# Fitting a helical minibinder to a restriction endonuclease

How can a pair of helices settle onto a surface made largely of strands and loops, where charged groups, nonpolar side chains and exposed backbone lie close together? Covering nonpolar surface is generally favorable, but a polar group that gives up its water needs a new partner. That is the problem this site on a restriction endonuclease from Aureimonas phyllosphaerae poses to an 88-residue minibinder.

Target sequence: MPSDLNLNLDRVTAALRSRRMPVDTEARLQAEIGAVLADMGIPVTAEYRLDQRNRIDFFADGIGIEAKIGGGRLSVWRQLERYAAFPSITALVLVGTVAVPSSISTCGGKPFRHVSVGAGWL

Starting binder: SIEQVIAMIENLRLTLSDFVDKLRAFKAGKSDMTPDEARRYFNRQFRLSRVAANHLARKLEAMGPSPGQRAVLEAARGKLDELGRLIQ

A model of the two together, with the target as the first chain:
């Protein structure tokens, strides 16, 4: 059994998709993501240390959540692949304005979900 | 596994130490945050961290931790308490 936890990737993803998110800065986006997670009452660590040089915006029992406003698609994807290589990461969620094809459901061999915000599209 | 829970608790302690450092920097005028931004940011981190600490504490105790393993939890709780005091 890959999880002995109360947390469900689909529940987190649905909660994030249900909230209107600010898109003007990453800091404001991170704040709203944090508010959603806090309202759910699930065990979440913000600014989780993957190692001395790598932090992910939120970590909930193996699920890494990253907020991105802007940035190149390839650069963002390489960052997520780097995170997926950490054993503590069992799934990843990207929340933001960076376009990801809807057909993509894994990153570095681990489950991946995209929560598109703002124009919500590409 | 109990080793995974201990690793998560230690990660929480280190993350809390970073939050304490950030809050001390804010109080020393070495931060770009406005007072409202800081208040919202640190209260949110405190709320999330308290939920995480309580969850990890329950998991650890259910696994029959050694005294040394309990000390890891108490160190994380100490940092959480420090953050809470500084937010006041």
């Amino acid at each position: 059994m890959p999880s002995d936890l109360n947390l469900n990737l689909d529940r987190v993803t649905a909660a994030l998709r249900s909230r209107r998110m600010p898109v003007d800065t990453e800091a404001r986006l991170q704040a709203e993501i944090g508010a959603v997670l806090a309202d759910m009452g699930i065990p979440v660590t913000a600014e989780y240390r993957l190692d001395q040089r790598n932090r992910i915006d939120f970590f909930a029992d193996g699920i890494g959540i990253e907020a991105k406003i802007g940035g190149g698609r390839l650069s963002v994807w390489r960052q997520l692949e780097r995170y997926a290589a950490f054993p503590s990461i069992t799934a990843l969620v990207l929340v933001g304005t960076v376009a990801v094809p809807s057909s993509i459901s894994t990153c570095g061999g681990k489950p991946f979900r995209h929560v598109s915000v703002g124009a919500g599209w590409l | 596994s109990i080793e995974q829970v201990i690793a998560m608790i230690e990660n929480l302690r280190l993350t809390l130490s970073d939050f304490v450092d950030k809050l001390r920097a804010f109080k020393a005028g070495k931060s770009d945050m406005t007072p409202d931004e800081a208040r919202r940011y640190f209260n949110r981190q405190f709320r999330l961290s308290r939920v995480a600490a309580n969850h990890l504490a329950r998991k650890l105790e259910a696994m029959g931790p050694s005294p040394g393993q309990r000390a890891v939890l108490e160190a994380a709780r100490g940092k959480l308490d420090e953050l809470g005091r500084l937010i006041q």

All structures and binding changes here are computed predictions, not experimental observations. Each candidate is compared with its parent sequence, the best design so far. Substitutions are always in the binder, and target residues are labelled as such.

## Candidate 1: M8Q+Q45N

M8 in helix 1 grazes target F59, and Q45 in helix 2 grazes target A46. Is predicted binding up, down or flat after M8Q+Q45N?

Result: Up, by a wide margin. Q8 rests against target Y48 and F59, while N45 stays peripheral. T15 gains hydrogen bonds to target R49 and the target A46 backbone, although T15 and F19 lose some packing. Better seating of helix 1 may explain the gain, but neither substitution is tested alone. This becomes the parent sequence.

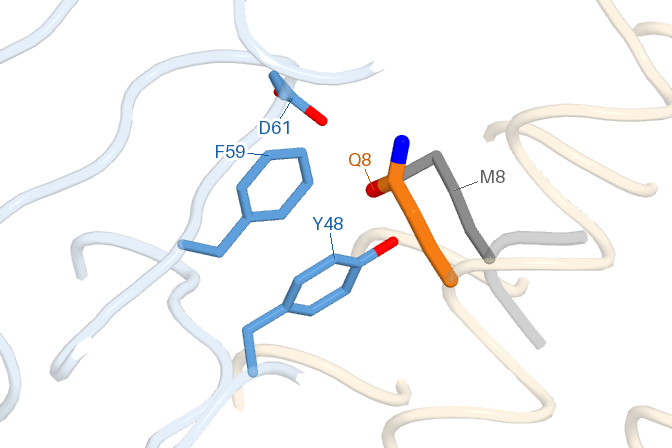
M8Q is shown with the old side chain in gray, the new one in orange, and target Y48, F59 and D61 in blue. Each close-up shows one of several predicted models, with close polar atoms joined by dashes; the description keeps to bonds found in a majority of the models.

## Candidate 2: F19I+K59N

F19 in helix 1 brushes target A46, and K59 in helix 2 forms a salt bridge with target D61. Is the F19I+K59N variant predicted to bind more strongly or more weakly than its parent?

Result: More weakly. I19 has no lasting contact, and N59 only skims target P2 and D61. Losing the charge pair is a plausible cause, though the smaller residue at 19 may contribute. The parent stays.

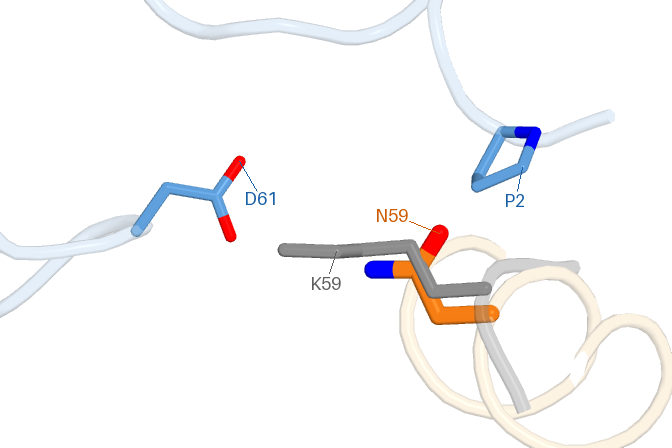
K59N is shown with target P2 and D61.

## Candidate 3: L12I+L14V

In helix 1, L12 lightly touches target T45, and L14 lies against target R49. What happens to modelled binding with L12I+L14V?

Result: It gets much weaker. I12 grazes target T45 and Y48, and V14 still meets target R49. However, N11 loses its hold on target R49 and hydrogen-bonds to target Y48 instead. Both new residues branch near the backbone and suit helices less well than leucine, which may disturb helix 1. Neither is kept.

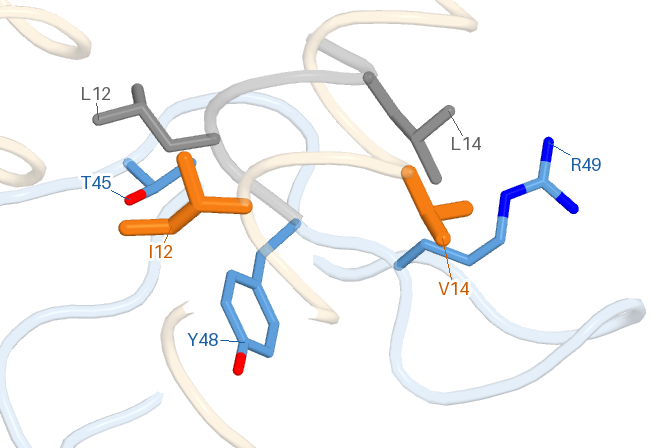
L14V and L12I are shown with target T45, Y48 and R49.

## Candidate 4: N11G

N11 in helix 1 sits against target Y48 and R49 and hydrogen-bonds to the latter's backbone. Is N11G expected to make this binder stickier?

Result: No, far less sticky. The binder adopts a different placement, with G11 just reaching target P43. In this parent, the asparagine probably helps align helix 1 with the target strand. The parent stays.

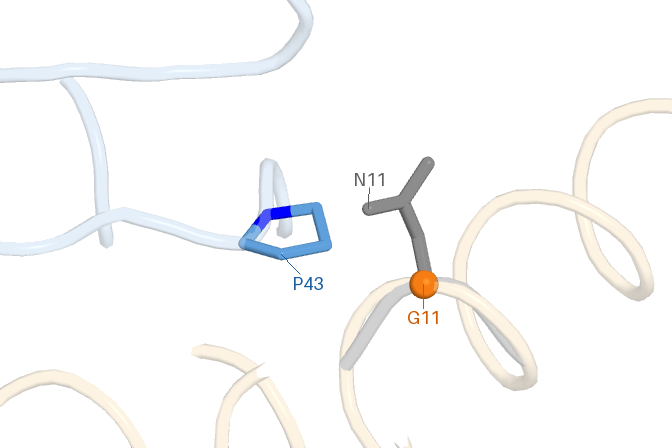
N11G is shown near target P43, with the parent overlaid on the candidate's placement.

## Candidate 5: L48V+K59E

L48 in helix 2 nestles among target G34, L37, A38 and V44, while K59 pairs with target D61. Does L48V+K59E send computed binding up, send it down or leave it flat?

Result: Sharply down, with no reliable bound arrangement. Valine may be too short for the nonpolar patch, and glutamate may repel target D61, but their effects cannot be separated. Both are dropped.

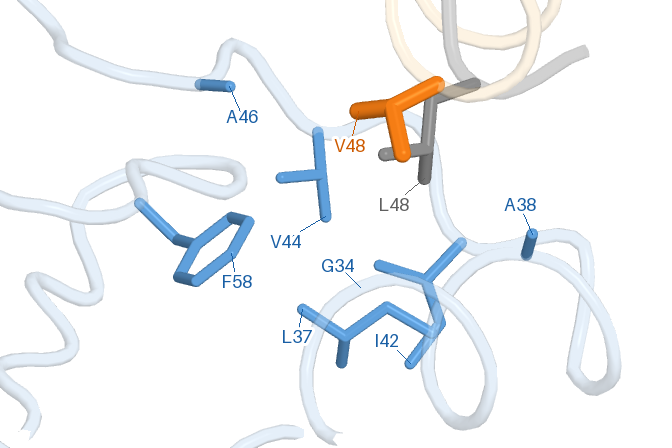
L48V is shown with target residues including G34, L37, A38 and V44.

## Candidate 6: A7M+R44N

A7 in helix 1 skims target Y48, and R44 in helix 2 lies along target A31, G34 and A35. Is A7M+R44N a stronger or weaker predicted binder than the parent sequence?

Result: Much weaker. M7 still only skims target Y48. N44 meets target A35 and hydrogen-bonds to the target A31 backbone, and E37 gains a salt bridge with target R28. Farther along, H55 loses target D61, suggesting that helix 2 gains contact at one end at the other's expense. The parent stays.

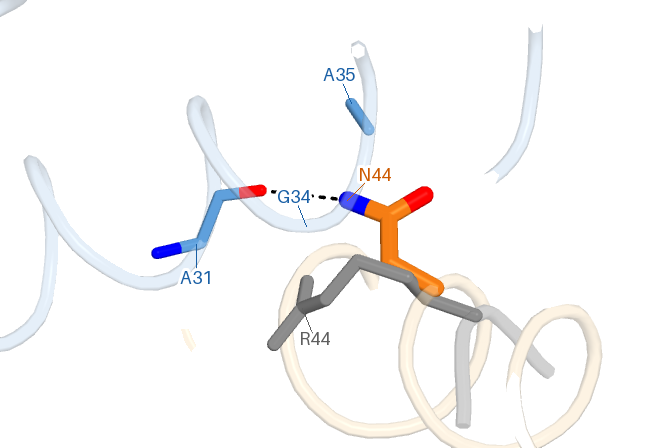
R44N is shown with target A31, G34 and A35.

## Candidate 7: N11G+V51A

N11 contacts target Y48 and R49, while V51 in helix 2 covers target G41 and P43. What is predicted to happen to binding with N11G+V51A?

Result: It weakens greatly. The binder sits differently, with G11 making no steady contact and A51 against target A38. Since N11G alone already harms this parent, V51A's share is unclear. Neither is kept.

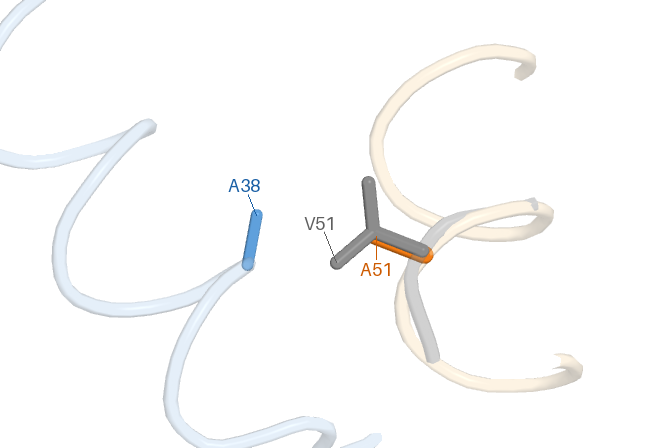
V51A is shown near target A38, with the parent overlaid on the candidate's placement.

## Candidate 8: Y41R+S49L

Neither Y41 nor S49, both in helix 2, has a persistent target contact in the parent. Does Y41R+S49L make the modelled binder stickier?

Result: Yes, stickier. R41 forms a salt bridge with target E47, and L49 brushes target T45. The binder shifts, bringing A7 against target P87 and S88 and letting the Q8 backbone hydrogen-bond to target Y48. N11 gives up its bond to the target R49 backbone, as does T15 with target A46. The new charge pair may drive this, although L49 could contribute. This becomes the parent sequence.

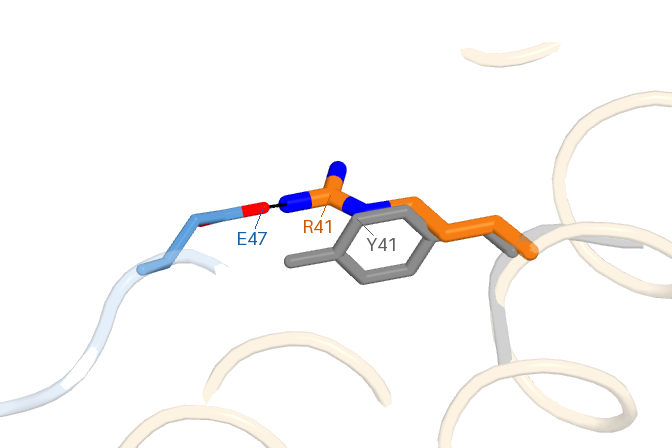
Y41R is shown near target E47, with the earlier binder overlaid on the candidate's placement.

## Candidate 9: A52V+K59I

In helix 2, A52 grazes target P43 and T45, and K59 still pairs with target D61. Up, down or flat: where does predicted binding go after A52V+K59I?

Result: Far down, and the binder cannot be placed with confidence. Isoleucine cannot form the salt bridge, and valine may crowd the target loop, so either could be responsible. The parent stays.

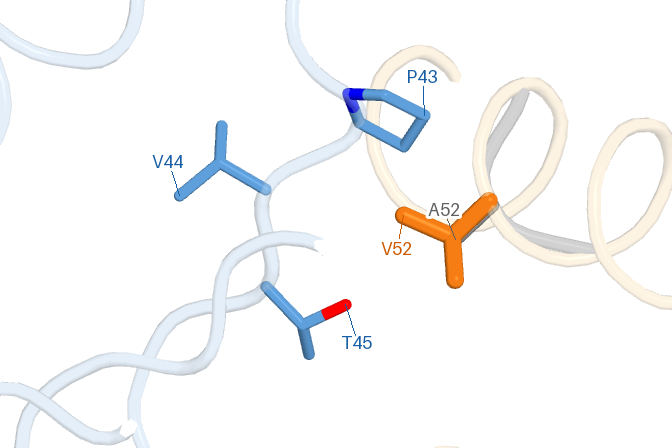
A52V is shown near target P43, V44 and T45, with the candidate overlaid on the parent's placement.

## Candidate 10: N11V

N11 now lies against target Y48, R49 and L50 and hydrogen-bonds to target S88. Is the N11V variant expected to be a stronger or weaker binder than its parent?

Result: Far weaker, with no dependable placement. Valine's side chain cannot hydrogen-bond, and its branched shape may fit poorly so near the target strand. It is not kept.

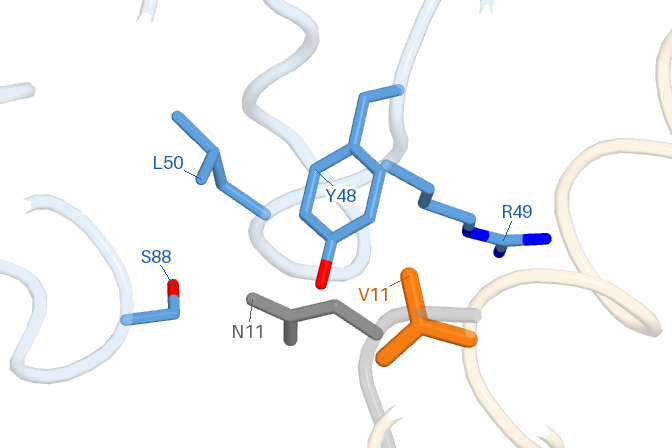
N11V is shown with target Y48, R49, L50 and S88.

## Candidate 11: L48V+K59L

L48 now rests on target V44, and K59 pairs with target D61. What happens to computed binding with L48V+K59L?

Result: It falls steeply, and no convincing complex emerges. Shorter nonpolar reach and a missing positive charge are both plausible causes, as in candidate 5. The parent stays.

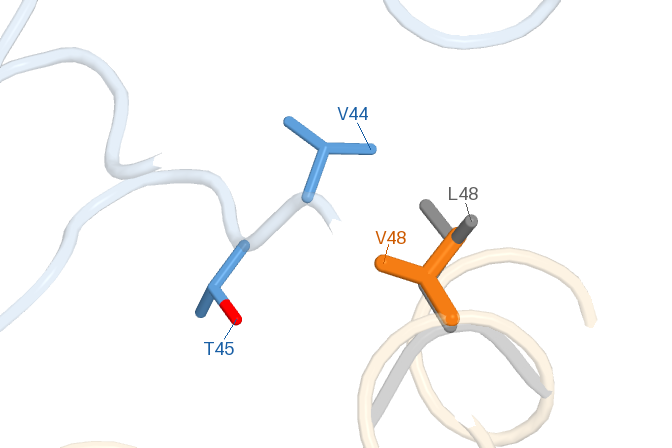
L48V is shown near target V44 and T45, with the candidate overlaid on the parent's placement.

## Candidate 12: Q4R+T15V

In helix 1, Q4 skims target P87, S88 and T90, while T15 hydrogen-bonds to the target R49 backbone. Is Q4R+T15V predicted to make the binder stickier?

Result: No, much less sticky. R4 finds no steady partner, and V15 meets target T45 and R49 without the hydrogen bond. The binder shifts, and A7 leaves target P87 and S88. Valine resembles threonine in shape, so the missing hydroxyl is a reasonable suspect, though R4 may also matter. Both are dropped.

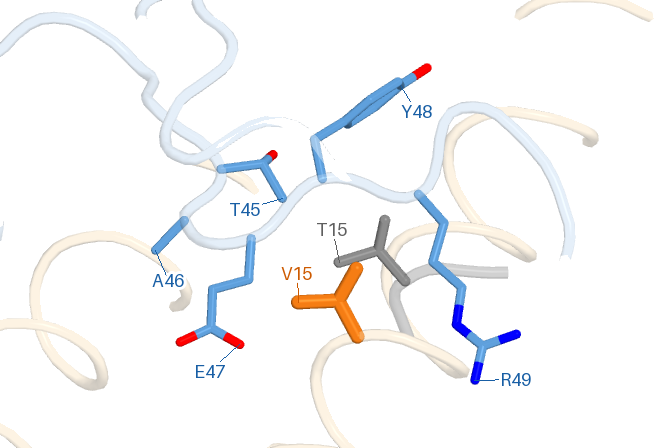
T15V is shown with target T45 through R49.

## Candidate 13: L14W+N45Y

L14 lies against target R49 and D51, and N45 brushes target A46. Is modelled binding up, down or flat after L14W+N45Y?

Result: Down by a large margin. W14 spans target R49, L50 and D51, and Y45 grazes target E47. These contacts do not explain the loss. The parent stays.

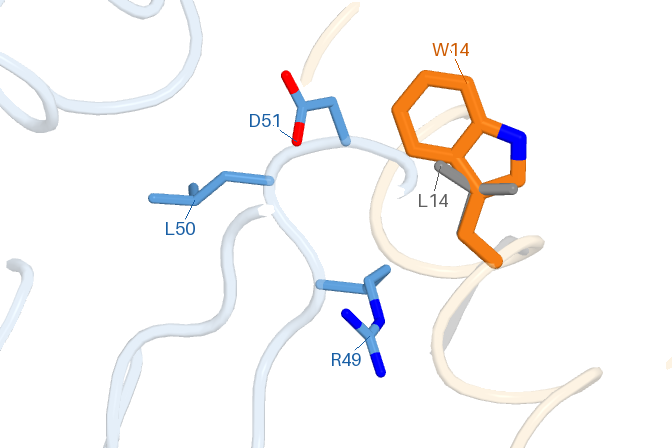
L14W is shown with target R49, L50 and D51.

## Candidate 14: Q8M

Q8 rests against target F59 and S88. Its side chain hydrogen-bonds to the target S88 backbone, and its own backbone bonds to target Y48. Is Q8M a stronger or weaker predicted binder than the parent sequence?

Result: Neither, it is about on par. M8 keeps the packing and the bond to target Y48, suggesting that glutamine's side-chain hydrogen bond is dispensable here. Q8 is retained.

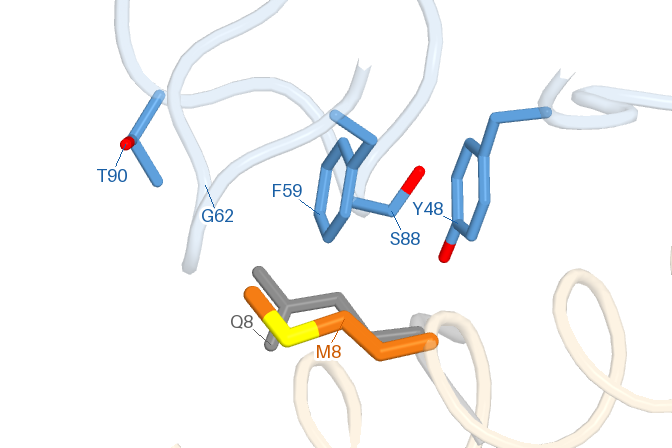
Q8M is shown with target residues including Y48, F59 and S88.

## Candidate 15: N11I+K59R

N11 touches target Y48, R49, L50 and S88, while K59 pairs with target D61. What is expected to happen to binding with N11I+K59R?

Result: It gets far weaker, leaving the placement uncertain. Arginine preserves the charge, whereas isoleucine repeats the branching of N11V. That points toward position 11 without clearing K59R. Neither is kept.

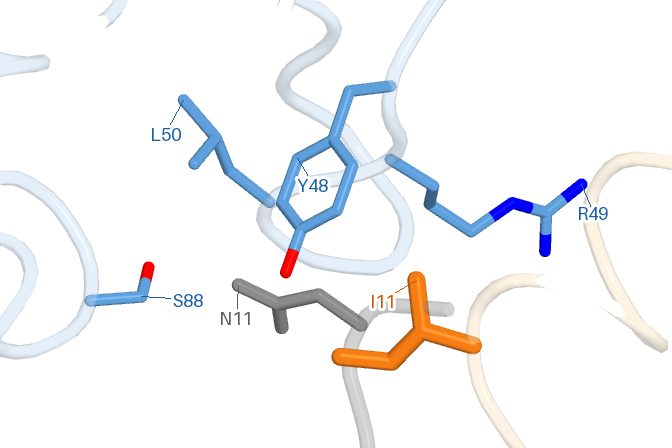
N11I is shown with target Y48, R49, L50 and S88.

## Candidate 16: Q8E

Q8 contacts target Y48, F59 and S88, and glutamate has nearly the same shape. Does Q8E make the modelled binder stickier?

Result: No, far less sticky. E8 keeps only the packing against target F59. A7 loses target P87 and S88, and H55 loses its hydrogen bond to target D61. Since neutral glutamine and methionine both fit, the likely difficulty is partly burying a negative charge. The parent stays.

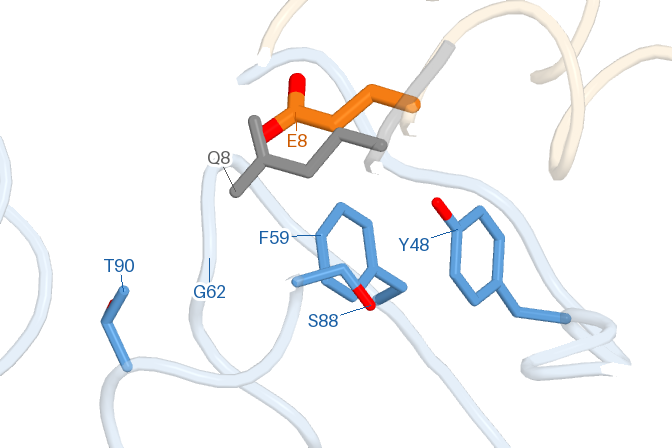
Q8E is shown with target residues including Y48, F59 and S88.

## Candidate 17: H55I

H55 in helix 2 lies against target P43 and D61 and hydrogen-bonds to the latter. Is predicted binding up, down or flat after H55I?

Result: Steeply down. I55 settles against target I42 and P43, and the binder shifts, costing A7 its packing and Q8 its bond to target Y48. Histidine's polar contact probably helps position the whole binder. H55 is retained.

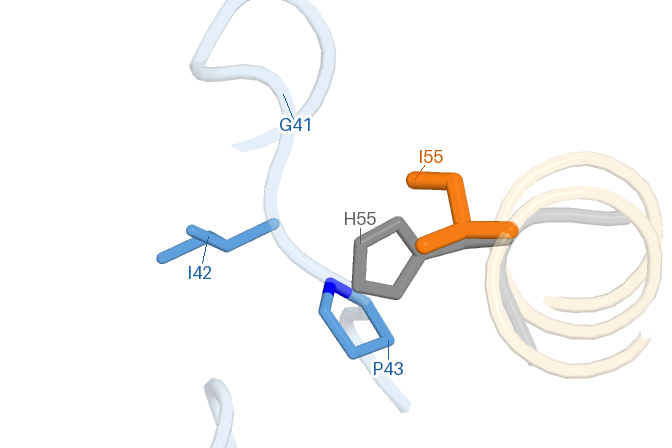
H55I is shown near target G41, I42 and P43, with the parent overlaid on the candidate's placement.

## Candidate 18: N11G

In the current parent, N11 lies against target Y48, R49 and L50 and bonds to target S88. Is the N11G variant computed to be a stronger or weaker binder?

Result: Stronger. G11 only grazes target Y48 and R49, but Q4 gains a hydrogen bond to the target P87 backbone, and T15 settles against target T45 and Y48. In candidate 4, glycine removes a bond to the target R49 backbone that this parent's N11 no longer makes. With other contacts now positioning the binder, losing the side chain may let helix 1 fit more snugly. The substitution is kept.

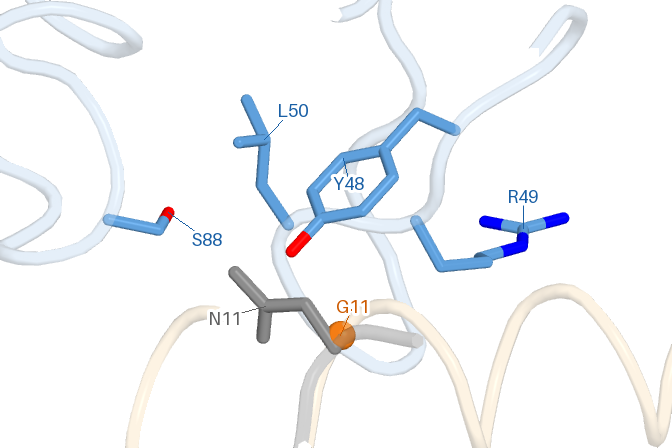
N11G is shown with target Y48, R49, L50 and S88.

## What this target wants from a binder

Candidate 18 is the best design, carrying M8Q+N11G+Y41R+Q45N+S49L. It is predicted to bind far better than the start, with a confidently modelled interface.

Final binder: SIEQVIAQIEGLRLTLSDFVDKLRAFKAGKSDMTPDEARRRFNRNFRLLRVAANHLARKLEAMGPSPGQRAVLEAARGKLDELGRLIQ

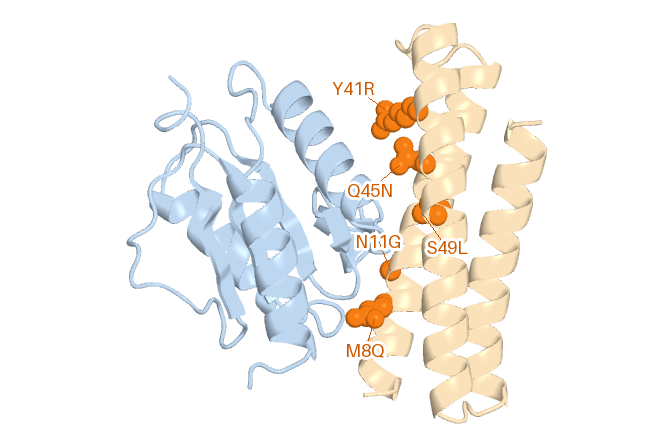
The final complex shows the target in pale blue and the binder in pale orange, with side chains that differ from the start as orange spheres.

On helix 1, the predictions favor Q4 and a small A7 beside the target loop around P87, and a neutral glutamine or methionine at 8 against target F59 and S88. Target R49 is met by L14's packing, T15's hydrogen bond and D18's negative charge. Position 11 depends on context, with asparagine favored before Y41R+S49L and glycine afterward.

The favored design also offers positive partners to the target's acids: K22 and R41 for target E47, and K59, beside the hydrogen-bonding H55, for target D61. Nonpolar L48 and V51 cover target V44 and P43. Several of these preferences rest on paired substitutions, and those for D18 and K22 on modelled contacts alone.

The predictions argue against glutamate at 8, valine and probably isoleucine at 11, and isoleucine at 55. Less conclusively, they discourage shortening L48, removing T15's hydroxyl or giving up the positive charge at 59.